Nanobody edits against an AbiEii/AbiGii family nucleotidyl transferase

The target was a nucleotidyl transferase of the AbiEii/AbiGii toxin family from Ignavibacteria, possibly a single domain of the protein. Its binding site combined helices, strands and loops. All structures and outcomes described here were computed, and none was tested in the laboratory.

Target sequence: MEDLFSKFLELTKELKNQQVEYVLIGGMAINLHGFARNTEDIDLFVQPDELNIEKLRTALFNVFHDEQLEEITINELEKYSVIRYGSEFGFFIDLITRIGEKFNYEDLRWNEMKIDDCVIRVADVETLYKLKEKTYREIDAMDLRFLQMKMKNKND

Starting nanobody: EVQLVESGGGVVQPGGSLRLSCAASGSIRYVLTRAWYRQAPGKQRELVALINLAGDTDSADSVKGRFTISRVNAKDTVYLQMNSLRPEDTALYYCYMFRFQGSEAVPYWGQGTLVTVSS

Folding the sequences together gives this model.
Amino acid sequence: MEDLFSKFLELTKELKNQQVEYVLIGGMAINLHGFARNTEDIDLFVQPDELNIEKLRTALFNVFHDEQLEEITINELEKYSVIRYGSEFGFFIDLITRIGEKFNYEDLRWNEMKIDDCVIRVADVETLYKLKEKTYREIDAMDLRFLQMKMKNKND
Amino acid sequence: EVQLVESGGGVVQPGGSLRLSCAASGSIRYVLTRAWYRQAPGKQRELVALINLAGDTDSADSVKGRFTISRVNAKDTVYLQMNSLRPEDTALYYCYMFRFQGSEAVPYWGQGTLVTVSS
Repeated sequence: MEDLFSKFLELTKELKNQQVEYVLIGGMAINLHGFARNTEDIDLFVQPDELNIEKLRTALFNVFHDEQLEEITINELEKYSVIRYGSEFGFFIDLITRIGEKFNYEDLRWNEMKIDDCVIRVADVETLYKLKEKTYREIDAMDLRFLQMKMKNKND
Repeated sequence: EVQLVESGGGVVQPGGSLRLSCAASGSIRYVLTRAWYRQAPGKQRELVALINLAGDTDSADSVKGRFTISRVNAKDTVYLQMNSLRPEDTALYYCYMFRFQGSEAVPYWGQGTLVTVSS
């Protein structure tokens, strides 16, 4: 049985093996911080340089074996705010190099989270809050409430 | 299918301690979140404490410093150590776990164990 979390871990191991510069954001990052809610995609904020995107393509290909992944180039990532890859397993990989005019890769703070033998770069709670704080979707409001709680507990 | 079973609830005087336990009736792989919730009569269910896959913990302000969540890797058992109990801690305490099954997010809830704090 192919489940989202097992495939996600396989991807994170390969991202580490290829030394891809990325930060996990979005719903899966919030799940890893402890908030249980549905997520149907894996959101990766990636450093937008040619060498890093080459490593990213290799990592994705080693997990998904899909020739369409060759179309993920630095030029395409410069054209679009999000490039979405639809996996044959029924979930999406979103590749992001900027969010609005405010967030580039260098603006993200992250910590390593160790799960089994996987080490994952996960956006910290403050970064996730900043990425979501100006949205009106109901699910984002619940995410924001959870993130606010975690930030308060971290500060005592 | 898989069910969560709480134990350890009871009646205790203010200032006392209790340790709640939660065990699954079968094996659950890759549980992302283990938590305790509670619900007092007439109130909404609220998060008490959680522990994630990496072992990081978090707790509600109202129990911070008094309650500690923990887990035992080998048995997939989660505990809530409750110290310095107060009358306002009186509630049904629910075990909660969350995992993905296929591409679907699946929550698991226990039936609850009653904690009563009274003099």

Residues were numbered sequentially along each chain, without an antibody numbering scheme, and every edit was made on the nanobody. In the starting design, CDR1 lay against target Phe5, Leu9, Asn31 and Gly34. CDR2 reached target Phe5, Leu32, Met113, Ile115, Lys150 and Asn153, while CDR3 ran from target Leu4 across to the stretch from Ala36 to Thr39. This design was the initial running best.

The first variant combined S59T, G102D and A105W and came out far behind in the prediction. Binder Ser59 had made a backbone hydrogen bond to target Asn153, Gly102 had bonded to the backbone of target Leu4, and Ala105 had rested on target Asn38. The variant could not be placed reliably. Both CDR3 edits added considerable bulk at contact points, but their effects could not be separated.

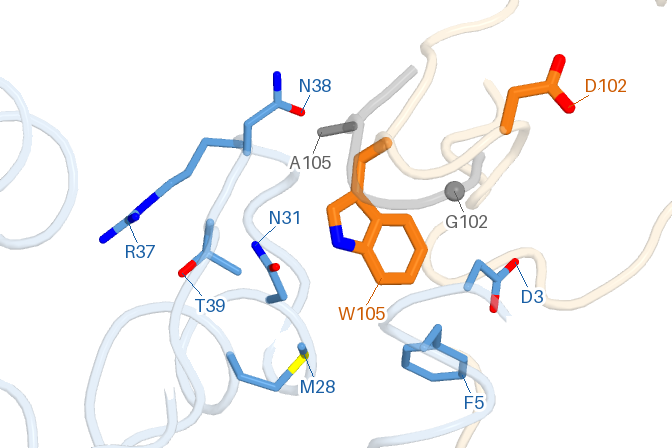
A105W and G102D near target Asp3, Asn31 and Asn38, with old side chains in gray, new ones in orange and target residues in blue. Here and below, any dashes link polar atoms that lie close in one sampled model; the text follows the consensus of the predictions, so the two can differ.

D56K, F98M and S103I together were predicted to weaken binding greatly. Binder Phe98 had packed against target Asn31 and Ala36, whereas Asp56 and Ser103 had only grazed target Met113 and Leu4, respectively. No dependable arrangement emerged, and the loss could not be assigned to any one edit.

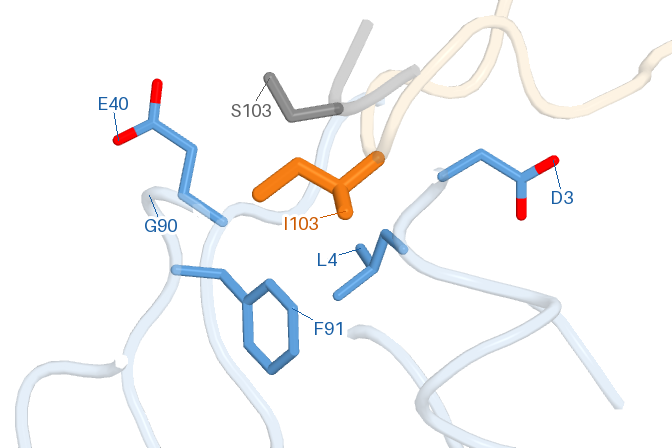
S103I laid onto the earlier design's pose, near target Leu4, Glu40 and Gly90.

For G102T alone, the predicted effect was strongly negative. The backbone hydrogen bond between binder Gly102 and target Leu4 gave way to an uncertain placement. Glycine takes little room and can adopt backbone angles that are unfavorable for other residues, so a branched threonine may have crowded the contact or distorted the loop.

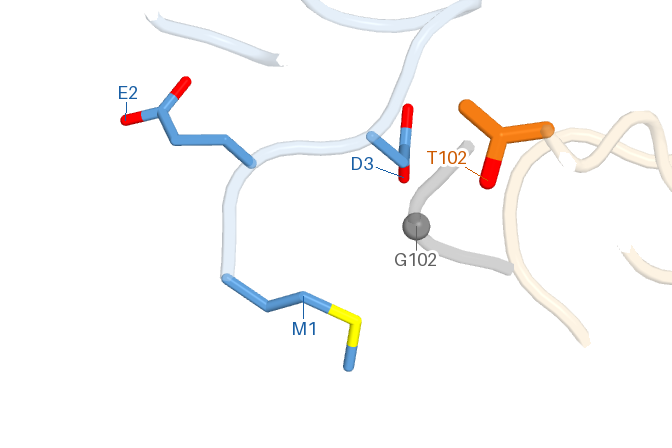
G102T laid onto the earlier design's pose, near target Met1, Glu2 and Asp3.

Y30K was predicted to impair binding. The ring of binder Tyr30 in CDR1 had covered target Phe5 and Leu9, both hydrophobic helix residues. With lysine, the complex was not modelled confidently. A flexible, charged chain was probably a poor substitute for a broad ring on this nonpolar patch.

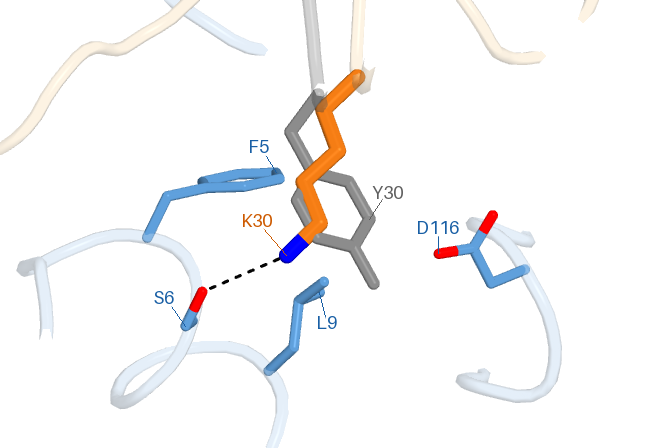
Y30K near target Phe5, Ser6, Leu9 and Asp116.

S103D was inferior by the score. Where binder Ser103 had brushed target Leu4, aspartate put a negative charge close to target Glu40, making repulsion a likely cause. Binder Phe100 also lost its packing on target Leu4, while binder Lys64 gained a contact with target Asp156.

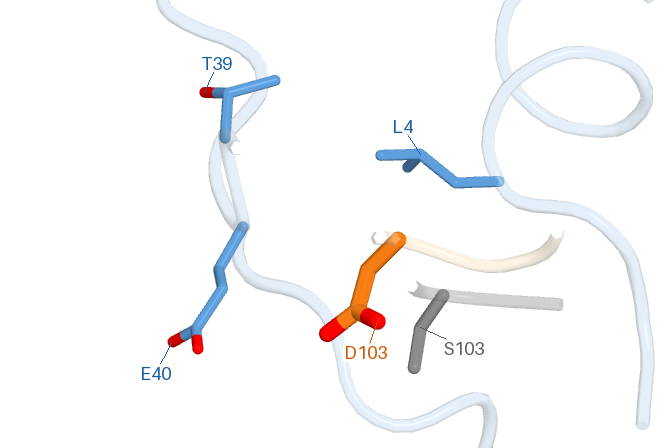
S103D near target Leu4, Thr39 and Glu40.

S59N left predicted binding about the same and was not carried forward. Binder Asn59 kept the hydrogen bond to target Asn153, as was reasonable for a bond made by the binder's main chain. Binder Phe100 again lost contact with target Leu4, this time with no evident cost.

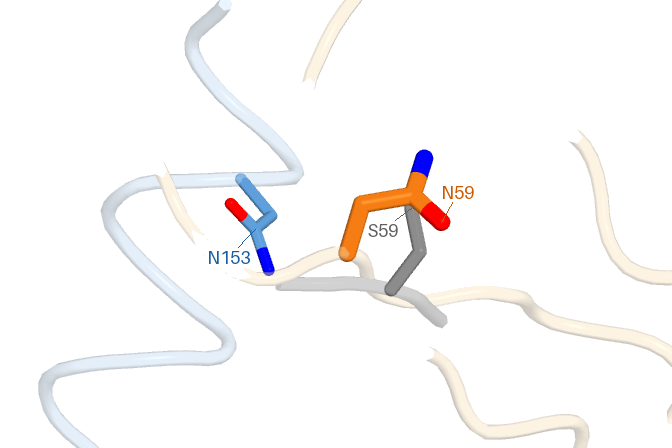
S59N beside target Asn153.

Y96L made little difference in the prediction and was also set aside. Binder Tyr96 had packed on target Ala36, and the shorter leucine made no consistent contact with the target. The tyrosine contact therefore appeared to contribute little.

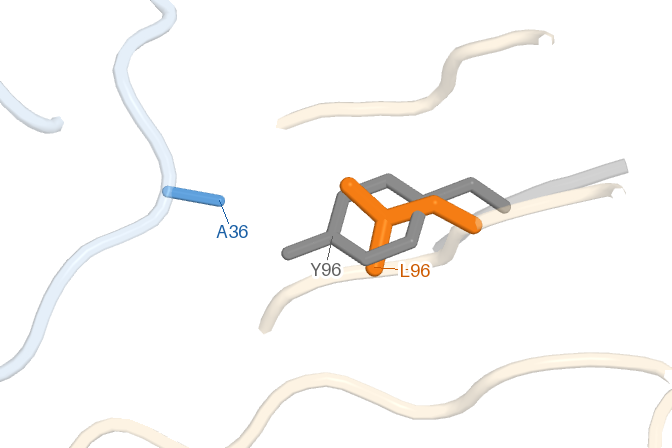
Y96L beside target Ala36.

A105E came out behind in the prediction. Binder Ala105 had sat against target Asn38, and the glutamate variant had no reliable placement. Its longer, charged side chain may have been hard to accommodate where CDR3 approached this target loop.

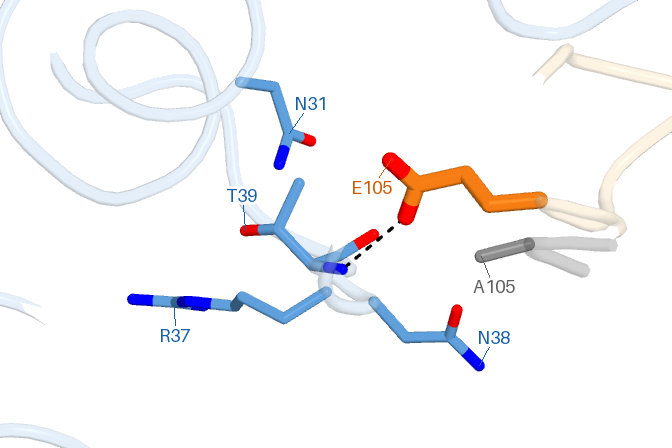
A105E near target Asn31, Arg37, Asn38 and Thr39.

G102K was predicted to weaken binding. As with threonine and aspartate at this position, there was no trustworthy model in which to check the bond to target Leu4. Similar results across such different side chains pointed to a need for glycine's size or flexibility, rather than to a charge preference.

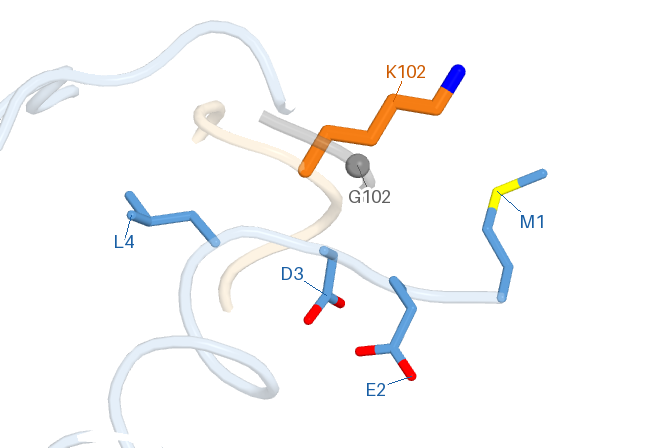
G102K near target Met1, Glu2, Asp3 and Leu4.

The combination of Y30I, N52G and F98L was far inferior by the score. It removed the binder ring lying on target Phe5 and Leu9 and the one on target Asn31 and Ala36. It also removed the side chain of binder Asn52, which had bonded to the backbone of target Leu32. The resulting complex was uncertain, and each edit could have contributed.

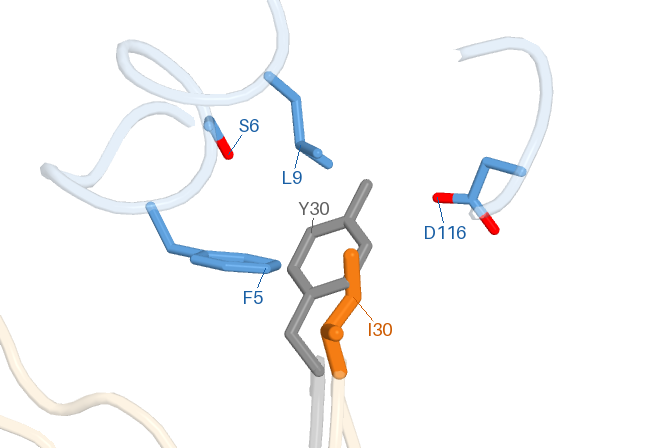
Y30I near target Phe5, Ser6, Leu9 and Asp116.

With S59V, G102F and S103G, the predicted effect was negative. No dependable structure showed what became of the backbone bonds to target Asn153 and Leu4. The result was consistent with the other replacements of binder Gly102, although the accompanying edits prevented a firm attribution.

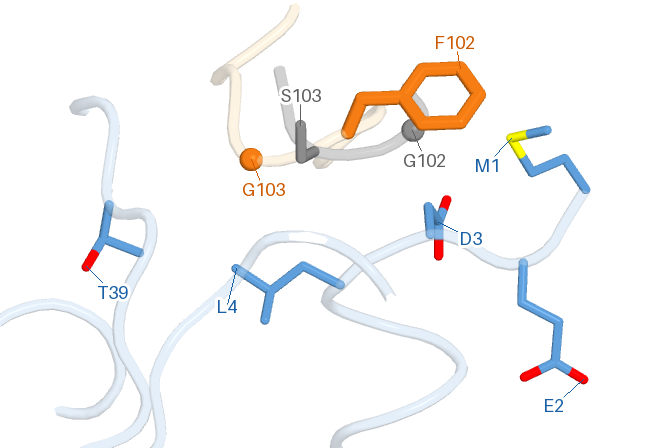
G102F and S103G near target Asp3, Leu4 and Thr39.

F98N was roughly level with the running best in the prediction and was not retained. Binder Asn98 still packed on target Ala36 but lost the contact that phenylalanine had made with target Asn31. An aromatic ring thus seemed dispensable here, which cautioned against blaming position 98 for the earlier combined losses.

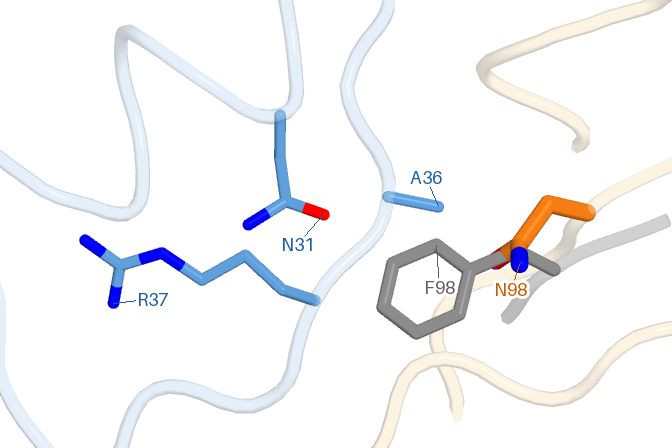
F98N near target Asn31, Ala36 and Arg37.

S103R was predicted to impair binding. In place of serine's marginal contact with target Leu4, the long arginine packed on target Gly90 and formed a hydrogen bond to its backbone. These added contacts did not explain the decline. Since aspartate had also fallen behind, neither charge appeared to suit this binder position.

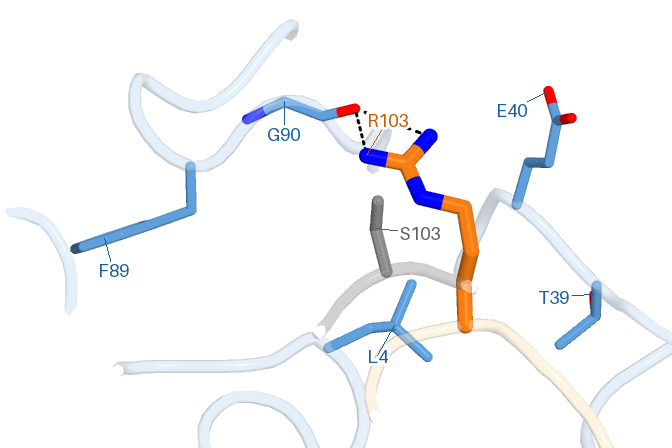
S103R near target Leu4, Glu40, Phe89 and Gly90.

N52Y came out behind in the prediction. Binder Asn52 had hydrogen bonded to the backbone of target Leu32, and the tyrosine variant could not be positioned with confidence. The large ring may not have fitted the space at this part of CDR2.

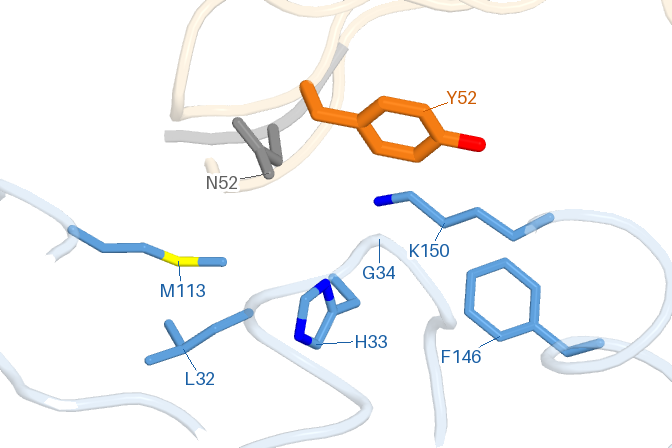
N52Y near target Leu32, His33, Met113 and Lys150.

N52L, D58E and S103T together were predicted to strengthen binding, and this variant became the running best. Binder Leu52, similar in size to asparagine, exchanged the hydrogen bond to target Leu32 for packing on target His33. Binder Glu58 kept the packing and salt bridge with target Lys150 but lost aspartate's hydrogen bond to target Asn153. Binder Thr103 packed on target Thr39 and Glu40 and formed a backbone-to-backbone hydrogen bond with Thr39, without bringing a charge near Glu40.

Elsewhere, binder Thr33 lost its contacts with target Gly34, and binder Phe100 left target Leu4. The new contacts at positions 52 and 103 plausibly outweighed these losses, but none of the three edits was tested alone.

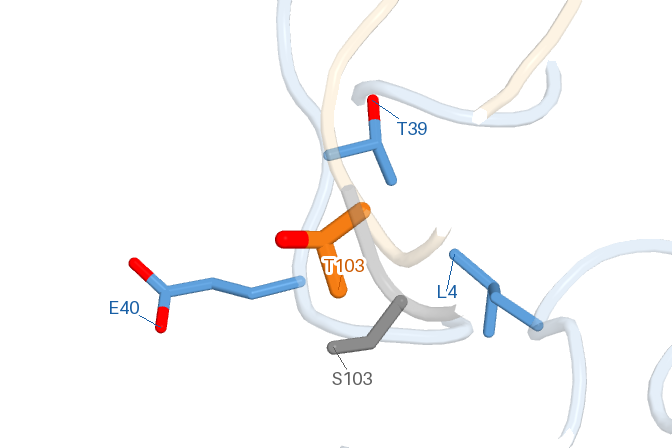
S103T near target Leu4, Thr39 and Glu40.

Adding Y30K, F98Y and A105S to that design was predicted to impair binding severely, so the running best stood. Binder Tyr30 had still covered target Phe5 and Leu9, and Phe98 had packed on target Asn31, Gly34, Phe35 and Ala36. Binder Ala105 had lain against target Ala36 and Arg37, with a backbone hydrogen bond to Asn38. The variant gave no reliable arrangement. Y30K had already been unfavorable alone, and the effect of the two added hydroxyl groups remained unresolved.

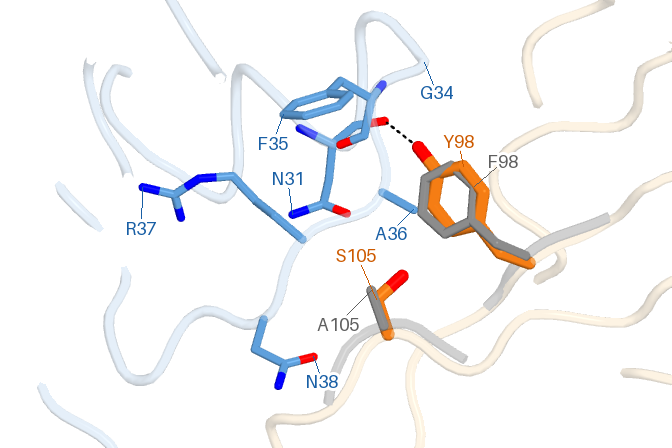
F98Y and A105S near target Asn31, Phe35, Ala36 and Asn38.

L53I, also made on the design carrying N52L, D58E and S103T, was predicted to improve binding and became the running best. Binder Ile53 packed on target Phe5 and Ile115, just as leucine had. The unchanged partners did not explain the gain, though isoleucine's branching nearer the backbone may have given a closer fit to this hydrophobic patch.

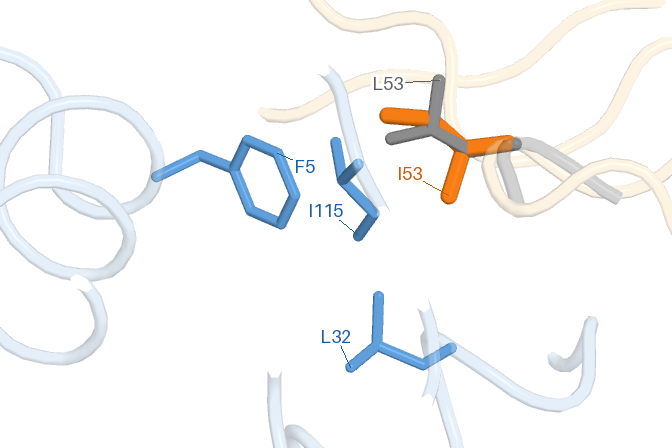
L53I near target Phe5, Leu32 and Ile115.

The best design overall carried N52L, L53I, D58E and S103T. It came out far ahead of the starting nanobody in the prediction, although its modelled interface was only moderately confident.

Final nanobody: EVQLVESGGGVVQPGGSLRLSCAASGSIRYVLTRAWYRQAPGKQRELVALILIAGDTESADSVKGRFTISRVNAKDTVYLQMNSLRPEDTALYYCYMFRFQGTEAVPYWGQGTLVTVSS

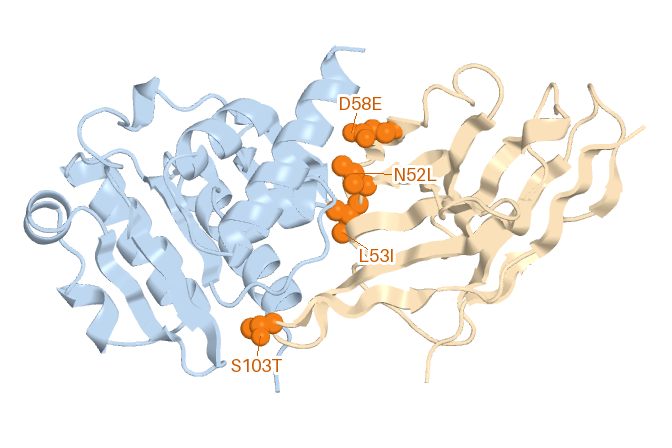
The final complex, with the target in pale blue, the binder in pale orange and side chains that differ from the start as orange spheres.

The predictions favored hydrophobic cover around target Phe5, supplied by binder Tyr30, Leu32, Ile53 and Phe100, with the tyrosine extending to target Leu9 and the isoleucine to target Ile115. They also favored, as a set, a medium nonpolar side chain at binder position 52 against target His33, an acidic one at 58 paired with target Lys150, and a small, uncharged threonine at 103 against target Thr39 and Glu40. Binder positions 102 and 105 fared best as glycine and alanine, the latter lying along target Ala36 to Asn38. Positions 59, 96 and 98 each tolerated a replacement in the starting design without gaining from it.

The predictions disfavored lysine at binder position 30, a bulky ring at 52, every tested replacement of Gly102, either charge at 103 and glutamate at 105. The final model also left binder Asp61 near the like-charged target Asp156, a possible repulsion that no variant examined.